# Reading a nanobody's grip on an OmpA-like domain

What are we trying to hold? The target is an OmpA-like domain-containing protein from Acetobacteraceae, a family of bacteria. Domains of this kind typically bind peptidoglycan, the mesh of the bacterial cell wall.

Target sequence: MLKRGFGLSVLILSFATIAVAQEPVPSGKQITRACAGDVDRFCPGVAPGGGRLKACMKKHMSQLSASCFDTLMSALSVLYTLKSDMLFPPGGWQLSDAGKAAIAGIARKLAPTQEHMLYVSGFTDSTPIGPELAAQGIPSNVVLSQRRADEVMHFLISQGVRPNLIAAKGFGDADPIASNATPEGRAENRRVELSLHPL

The binder is a nanobody, a single antibody domain that reaches its target mainly through three loops, CDR1 to CDR3. Its residues are numbered sequentially along the chain, not by an antibody scheme.

Starting binder sequence: QVQLVESGGGLVQAGGSLRLSCAASGSTFSSDIMGWYRQAPGKQRELVATINSEGSTSYADSVKGRFTISRDNAKNTVYLQMNSLKPEDTAVYYCRHYKIRLRGFRSYWGQGTQVTVSS

Modelled complex:
């Protein structure tokens, strides 16, 4: 019964559009290659270092070639958002076992080829710090988020991220990504973000 | 939650025109960059056009003079007017929204709309 090839094979295994993977963070060489023409065009004679090339390129962000723009924006995106409720106990900053596992996985992806400063940014919801946390030396959401970011940073370093290429900062309830009026929105705002700053 | 919905794709003969739209919900257009990308069969996704919150634009060389990106901030919508279409423009077109954050950008993708240009 050779002729009855089955319609099952028609079904669908060839959806190549799913094969578009998220690009990894661009290397310094990839950024240089993608942007060399733009640097020559918009920032001729600007010495690298001291932030001068960065400042010049920033002025021209909307004029960059498509390749340069896409490469830079990929490098500047928030790479990971980790919910604080998974990482920490309520009102605490000691990493859970699940938090350690997630961050160890991230470190395995980032540390072998890291060239850029990694920023660890802590955020809270808008709920004020209560008197019990204040008595423990946590008088504000900025302080709580700073301690949380520091704990994530220290764990990333223990997992192979270079200490001179990482920094942590707490922002408290600044920059909400969801409404503080709902429990679900507050849960989204309680987070730690990991991002790069290649320039 | 931010969602981007593209529309306006379809089948068109070479030399024809299409206008793509991308409507955003869950975010407002301020301090942002909008982009159109495309992915042809068997090729990597490529950036086609960008527009910032002040209206400054950039285009890939392959579409300059034929494609125009624009935005209507009141409607939270970005457009891509595609004229003089060629078979090489056949691709899935994606809208992307880059929202500026304190430490870089957070970006969002639309689901894509198919554009097919027949010869």
């Amino acid at each position: 019964m050779l002729k009855r090839g089955f319609g099952l094979s028609v079904l669908i295994l060839s959806f190549a559009t799913i094969a578009v993977a998220q690009e990894p963070v661009p290397s310094g060489k990839q950024i240089t290659r993608a942007c060399a023409g733009d640097v020559d065009r918009f920032c001729p004679g600007v010495a690298p270092g001291g932030g001068r090339l960065k400042a010049c390129m920033k002025k021209h962000m909307s004029q960059l070639s498509a390749s340069c723009f896409d490469t830079l924006m990929s490098a500047l995106s928030v790479l990971y958002t980790l919910k604080s409720d998974m990482l920490f106990p309520p009102g605490g900053w000691q990493l859970s076992d699940a938090g350690k596992a997630a961050i160890a996985g991230i470190a395995r992806k980032l540390a072998p080829t890291q060239e850029h400063m990694l920023y660890v940014s802590g955020f809270t919801d808008s709920t004020p710090i209560g008197p019990e946390l204040a008595a423990q030396g946590i008088p504000s959401n900025v302080v709580l988020s700073q301690r949380r970011a520091d704990e994530v940073m220290h764990f990333l370093i223990s997992q192979g991220v270079r200490p001179n290429l990482i920094a942590a900062k707490g922002f408290g309830d600044a920059d909400p990504i969801a409404s503080n009026a709902t429990p679900e929105g507050r849960a989204e705002n309680r987070r730690v973000e990991l991002s790069l700053h290649p320039l | 939650q931010v969602q981007l919905v593209e529309s306006g794709g379809g089948l068109v003969q070479a030399g024809g025109s299409l206008r793509l739209s991308c409507a955003a919900s869950g975010s407002t257009f301020s301090s942002d960059i909008m982009g159109w990308y495309r992915q042809a069969p068997g090729k990597q996704r490529e950036l086609v056009a960008t527009i910032n919150s002040e209206g400054s634009t950039s285009y890939a060389d392959s579409v300059k003079g034929r494609f125009t990106i624009s935005r209507d901030n009141a409607k939270n919508t970005v457009y891509l007017q595609m004229n003089s279409l060629k078979p090489e423009d056949t691709a899935v077109y994606y809208c992307r929204h880059y929202k500026i954050r304190l430490r870089g950008f957070r970006s969002y993708w639309g689901q894509g709309t198919q554009v097919t240009v027949s010869s």

## The site and the first pose

Where does the nanobody sit? One side of the site is a greasy helix face, with the target's A66, F69 and M73, and L76 close by. The other side is more polar: strand residues T81, E193 and S195, then a loop carrying F171, D175 and P176.

In the starting design, the binder's I33 (CDR1) and T50 (CDR2) pack against F69, and its L47 packs against A66, F69 and D70. From CDR3, R101 forms a salt bridge with D175, R106 forms one with E193, and F105 pairs backbone to backbone with L76 and V78.

Nothing here has been measured: the structures are computed, and each reported effect rests on how a structure prediction model scores the interface. Each mutant is built on the best design so far and compared with it.

## CDR2 and the middle of CDR3

Start with three mutations together: N52D, S58L and F105L. N52 packs on the target's S62, the side chain of S58 hydrogen-bonds to the backbone of L64, and F105 packs on M73 and L76. Would you keep the triple variant or drop it?

Keep it; predicted binding improves, and this becomes the best design so far. D52 now hydrogen-bonds to S62, L58 packs on L64, A66 and F69, and L105 holds M73 and L76 while adding S77. A greasy side chain at 58 probably suits this greasy surface, but three changes arrived at once, so none can claim the credit.

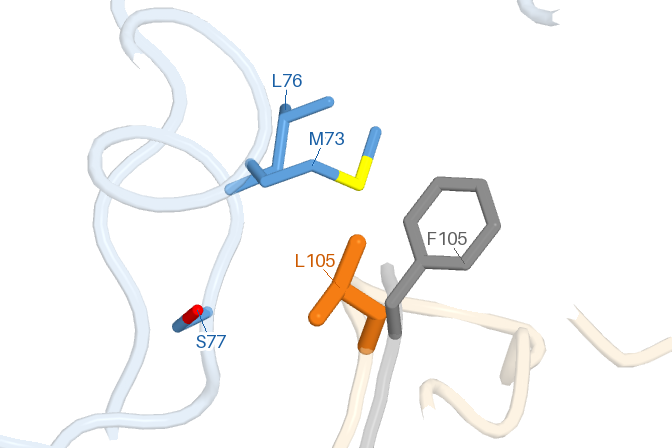
Close-up of F105L, with the old side chain in gray, the new one in orange and the target's M73, L76 and S77 in blue. Dashes in these pictures mark polar contacts in a single prediction; the text counts only contacts that most of the models share.

Now D52N, which restores the original residue, joins L105A. D52 hydrogen-bonds to the target's S62; L105 packs on M73, L76 and S77. Does the pair compromise recognition of the target?

Yes, recognition is predicted to be compromised, and the best design so far stands. N52 only grazes S62. A105 keeps L76, through packing and a backbone hydrogen bond, but loses its packing on M73 and S77. Alanine is probably too small to fill the space, though D52N may share the blame.

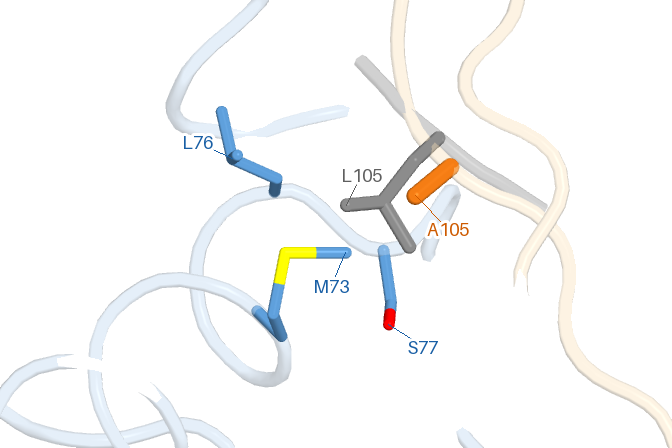
Close-up of L105A beside the target's M73, L76 and S77.

Next come Y59W and R103S. Y59 hardly meets the target, brushing A66. R103 packs on Y119, F171 and H197, but its positive charge lies close to that of the target's K169. Does this double mutation reduce the binder's affinity for the target?

No, it is predicted to raise it, and both mutations are carried forward. W59 still just brushes A66. S103 packs on F123, its side chain hydrogen-bonds to E193, and its backbone keeps a hydrogen bond to S195. Relief from the like charge of K169 may help, although the two mutations are not separated.

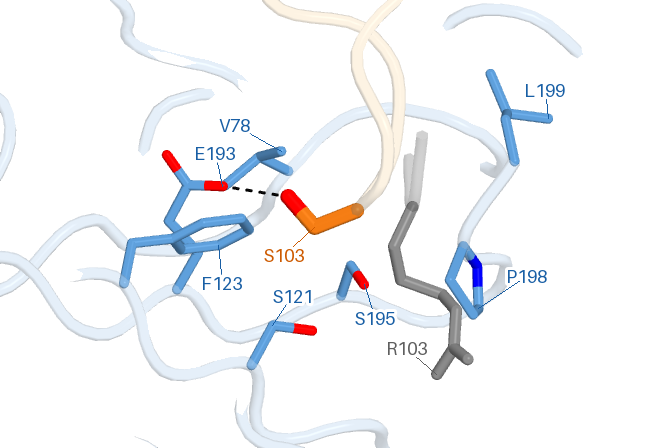
Close-up of R103S among target residues including F123, E193 and S195.

## The glycine and the arginine of CDR3

Consider two residues with only light contacts. I100 skims the target's L199, and G104 lies against L76, V78, H197, P198 and L199 without real packing. Take I100A and G104D together: is binding better, or not?

Not. It's far worse by prediction, and the mutant is set aside. The model finds no pose it trusts, so there are no new contacts to explain the drop. One possibility is that a larger, charged side chain fits poorly where glycine lies so near the target, but I100A changed too.

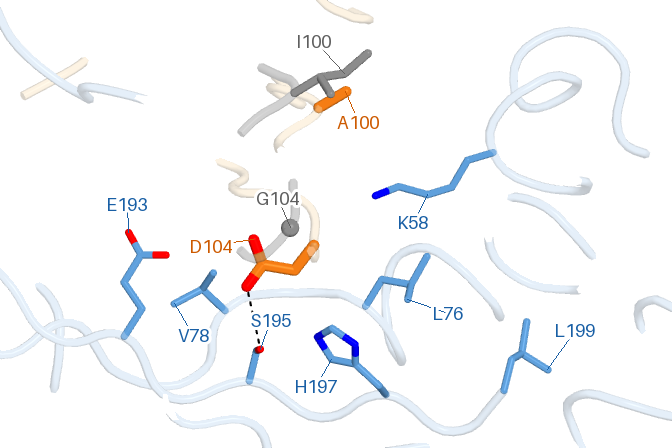
Close-up of G104D and I100A near target residues including L76, V78, H197 and L199.

Back to position 105, with L105F, plus S107R nearby. L105 packs on the target's M73, L76 and L199, while S107 hydrogen-bonds to E23. Indicate whether this pair raises, lowers or preserves binding to the target.

It raises it, the model predicts, and the pair joins the best design so far. F105 packs on M73, L76 and S77, with its backbone pairing to L76 and V78 intact. R107 forms a salt bridge with E23, packs on E23 and S77, and reaches the backbone of V78 with its side chain. The new pairing of opposite charges is a plausible cause, but L105F came along with it.

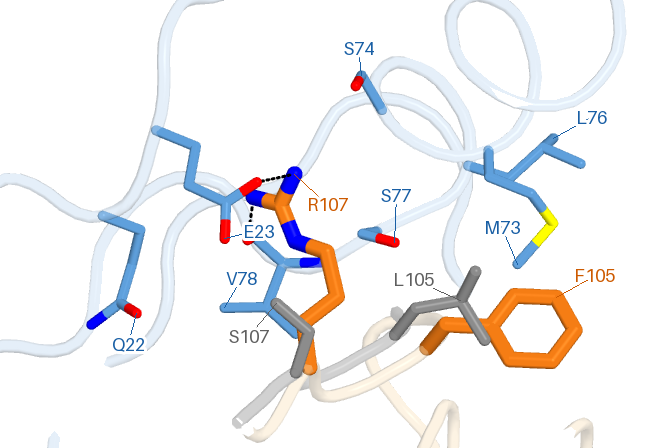
Close-up of L105F and S107R near target residues including E23, M73, L76 and S77.

R107 is not alone at E23: the binder's R96 also forms a salt bridge with it. Now R96L removes that charge while G104A adds a small methyl group to the lightly touching glycine. Would you keep the R96L and G104A variant or drop it?

Drop it; predicted binding suffers badly. L96 has no steady contact with the target, and A104 still only skims it. The binder's R45 picks up a salt bridge with E23, yet the prediction remains poor. Losing R96's charge probably hurts, but G104A may contribute.

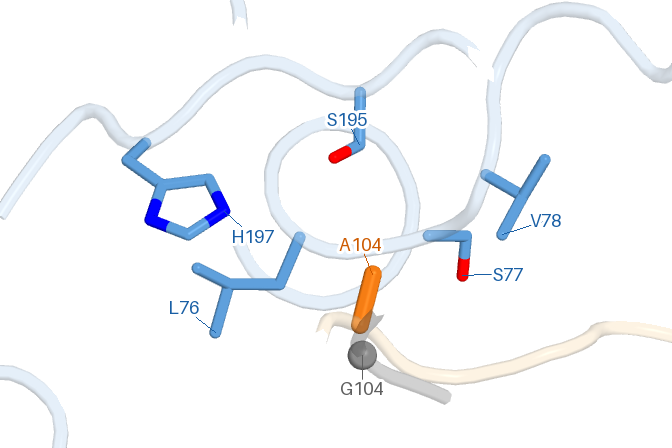
Close-up of G104A near the target's L76, S77, V78, S195 and H197.

Suppose R96 becomes glycine instead, and T50, which packs on the target's F69, becomes tyrosine. Does T50Y with R96G compromise recognition of the target?

Yes, recognition is severely compromised in the prediction, so the best design so far is unchanged. Y50 does gain something: its side chain hydrogen-bonds to the backbone of M61 and S62, and it still packs on F69. But G96 makes no steady contact, and the binder's L47 and L58 both lose F69. The missing charge at 96 is again a likely factor, not an isolated one.

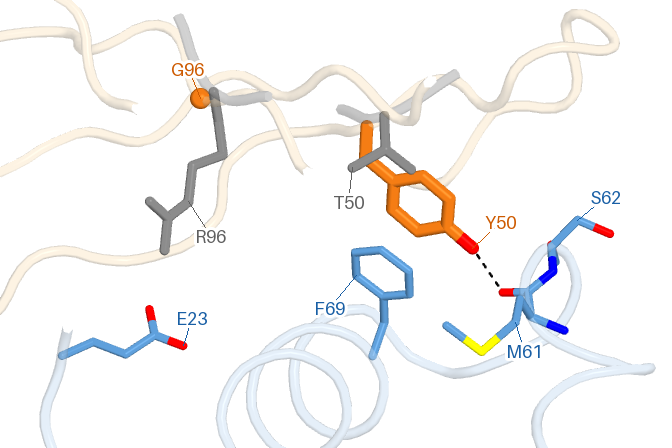
Close-up of T50Y and R96G near the target's E23, M61, S62 and F69.

## The greasy contacts of CDR3 and CDR1

T57 merely grazes the target's S62. L102 does more: it packs on F123, F171 and D175, and its backbone hydrogen-bonds to D175 and L199. Does T57R with L102I reduce the binder's affinity for the target?

No, the prediction leaves it about as it was, and the mutant is not carried forward. R57 still grazes S62. I102 keeps its packing and the bond to D175 but loses the one to L199. Isoleucine is close to leucine in size and greasiness, which may be why so little changes.

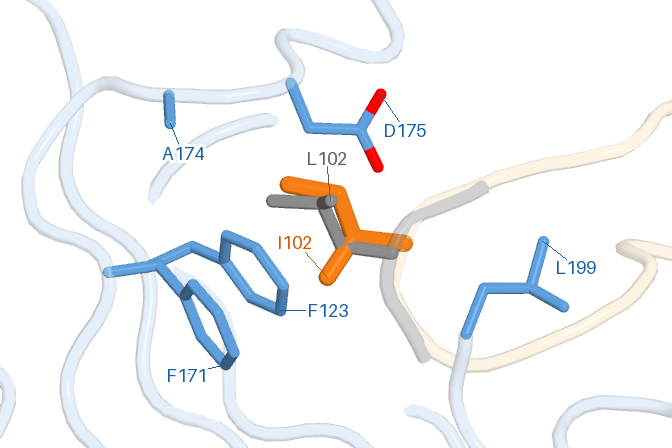
Close-up of L102I near the target's F123, F171, A174, D175 and L199.

Here is a single mutation, I33Y, in CDR1. I33 packs on the target's F69 and M73. Is binding better after I33Y, or not?

Better, yes, in the prediction, and Y33 enters the best design so far. It keeps F69 and M73 and adds M61, while the binder's D52 regains a hydrogen bond to S62. The larger aromatic side chain probably covers more of the greasy helix. With no other mutation present, the predicted gain belongs to I33Y.

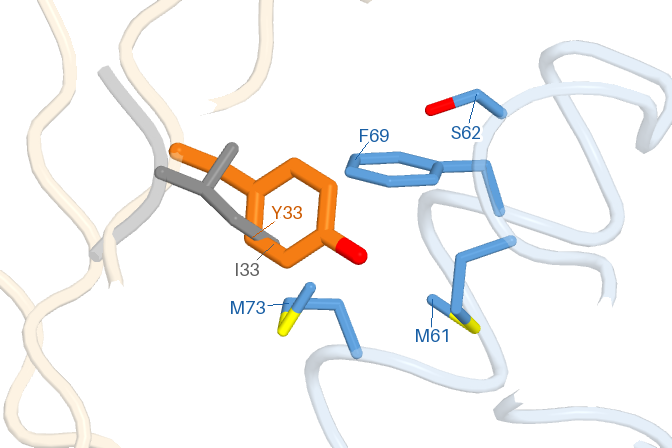
Close-up of I33Y near the target's M61, S62, F69 and M73.

What about W59I and L102Y? W59 just brushes the target's A66; L102 packs on F171 and D175, with its backbone bonded to D175. Indicate whether this pair raises, lowers or preserves binding to the target.

It preserves it, more or less, by prediction, so the best design so far stays. I59 has no steady contact. Y102 packs on F123, F171, A174 and D175, and its backbone bonds to both D175 and L199. These extra contacts bring no predicted gain, and the contacts alone don't say why.

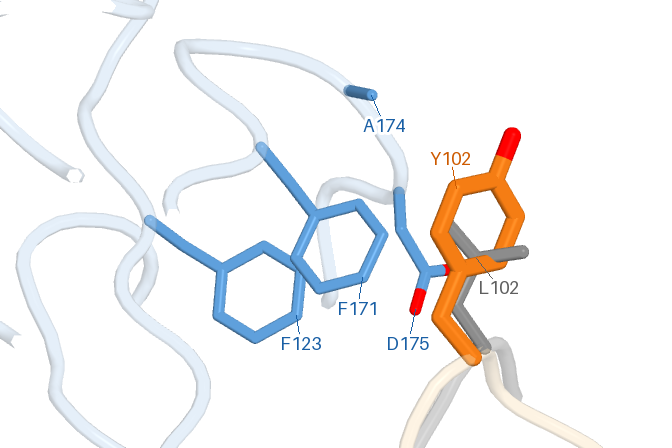
Close-up of L102Y near the target's F123, F171, A174 and D175.

## Charge and fit at the edges

R106 packs on the target's I177, hydrogen-bonds to T81 and forms a salt bridge with E193, despite the like charge of R191 nearby. Reverse its charge with R106E. Would you keep the variant or drop it?

Drop it; predicted binding suffers greatly. E106 merely grazes V78 and T81, and the salt bridge is gone. A negative side chain near the negative E193 would be expected to repel it. This mutation stands alone, so the predicted loss is its own.

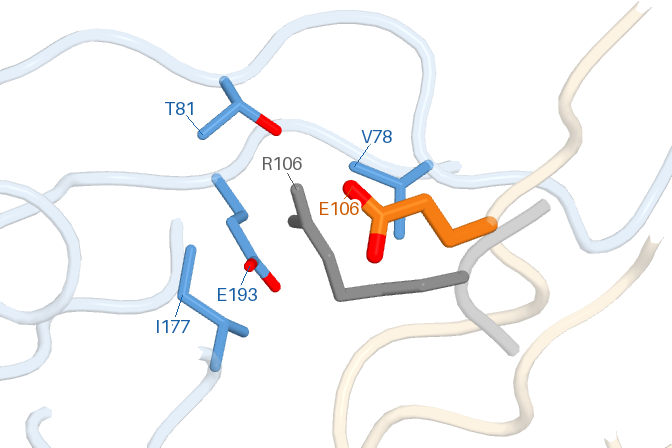
Close-up of R106E near the target's V78, T81, I177 and E193.

Return to CDR2 with S56T and L58F. S56 grazes the target's S62, while L58 packs on S62, L64, A66 and F69. Does this pair compromise recognition of the target?

Yes, recognition is predicted to be compromised, and neither mutation is kept. T56 now packs on S62, but F58 gives up S62 and F69, holding L64, S65 and A66. The bulkier ring may fit this patch less well, though the pair alone cannot prove it.

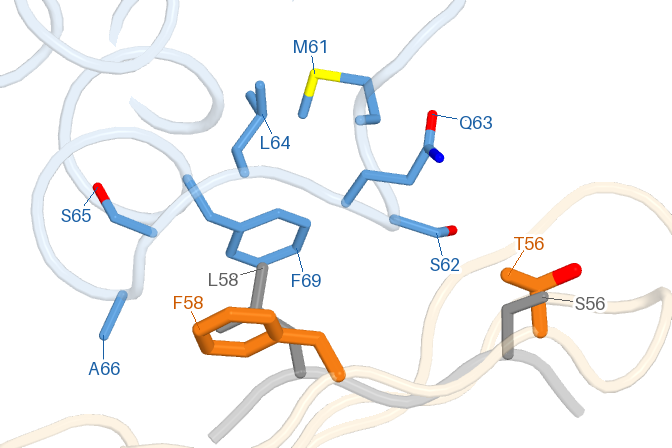
Close-up of L58F and S56T near target residues including S62, L64, A66 and F69.

Could serine serve at two CDR3 positions? L102 packs on the target's F171 and D175; R107 holds E23 by a salt bridge. Does L102S with R107S reduce the binder's affinity for the target?

Yes, the model expects it to, so both originals stay. S102 still packs on F123, F171 and D175 and gains a side-chain hydrogen bond to D175. S107 barely reaches E23. The lost charge pairing is a reasonable suspect, but the less greasy residue at 102 may matter too.

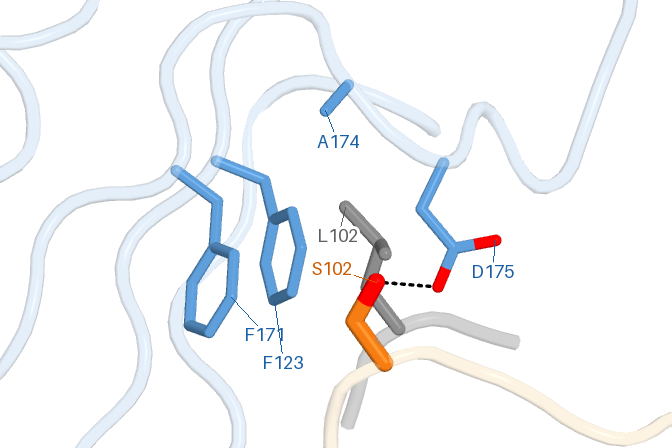
Close-up of L102S near the target's F123, F171, A174 and D175.

Can the CDR2 question be separated? Try L58F alone, replacing a leucine that packs on the target's S62, L64, A66 and F69. Is binding better after L58F, or not?

Not. It's worse, the model predicts, and L58 remains. F58 again packs on L64, S65 and A66 without S62 or F69, even as the binder's Y98 picks up F69. Phenylalanine's size probably suits this spot less well. L58F is enough to lower the prediction by itself; the effect of S56T remains unknown.

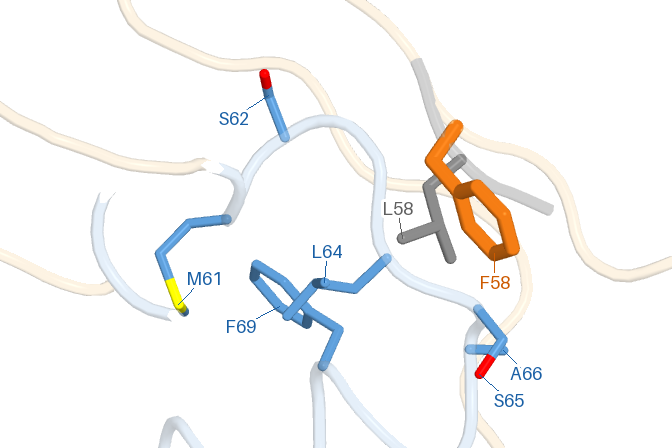
Close-up of L58F near target residues including S62, L64, A66 and F69.

Finally, T50F meets Y98K. T50 packs on the target's F69, and Y98 packs on M73. Indicate whether the pair raises, lowers or preserves binding to the target.

It lowers it, by a wide margin in the prediction, and the best design so far is unchanged. No reliable pose emerges, so contacts cannot settle the cause. A charged lysine in place of an aromatic residue beside greasy M73 is a plausible problem, but T50F is not cleared.

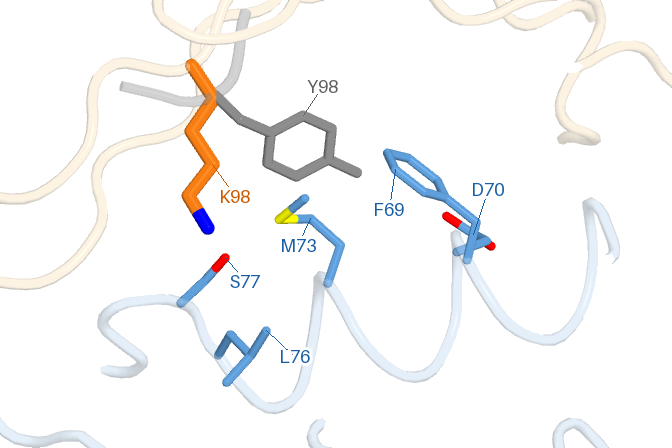
Close-up of Y98K laid onto the earlier design's pose, near target residues including F69, M73 and L76.

## The whole interface

Which design comes out on top? It is the one completed by I33Y. Relative to the start it carries I33Y, N52D, S58L, Y59W, R103S and S107R; position 105 went from phenylalanine to leucine and back. It is predicted to bind far better than the start, with a confidently modelled interface.

Final binder sequence: QVQLVESGGGLVQAGGSLRLSCAASGSTFSSDYMGWYRQAPGKQRELVATIDSEGSTLWADSVKGRFTISRDNAKNTVYLQMNSLKPEDTAVYYCRHYKIRLSGFRRYWGQGTQVTVSS

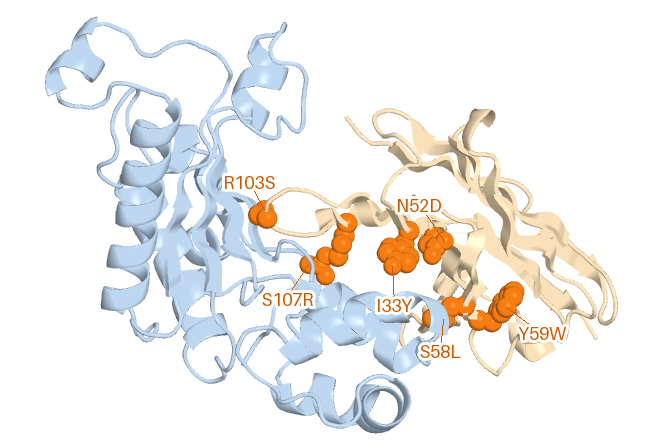
The whole final complex, with the target in pale blue, the binder in pale orange and the side chains that differ from the start as orange spheres.

## What this target wants from a binder

The predictions favor a greasy surface against the target's helix. At 33, tyrosine is preferred to isoleucine; at 58, leucine is preferred to phenylalanine. Position 105 seems to want a large greasy side chain: leucine and phenylalanine both appear in improved designs, while alanine came with a loss. Y98 is best left aromatic, and T50 left small, though both lessons rest on paired mutations.

They also favor positive charge where the target is negative. R106, facing E193, has the clearest support, since reversing its charge alone is predicted to be very costly. R96 and R107, both facing E23, look valuable, but their replacements always came with another change. At 103, serine appears preferable to arginine, with the same caution.

Position 102 tolerates leucine, isoleucine or tyrosine in the mutants tried; serine is doubtful. G104 is best left alone, since both replacements came with large predicted losses, though never by themselves. Above all, avoid putting negative charge beside E193, and don't assume that a bigger side chain or an extra contact means a better fit.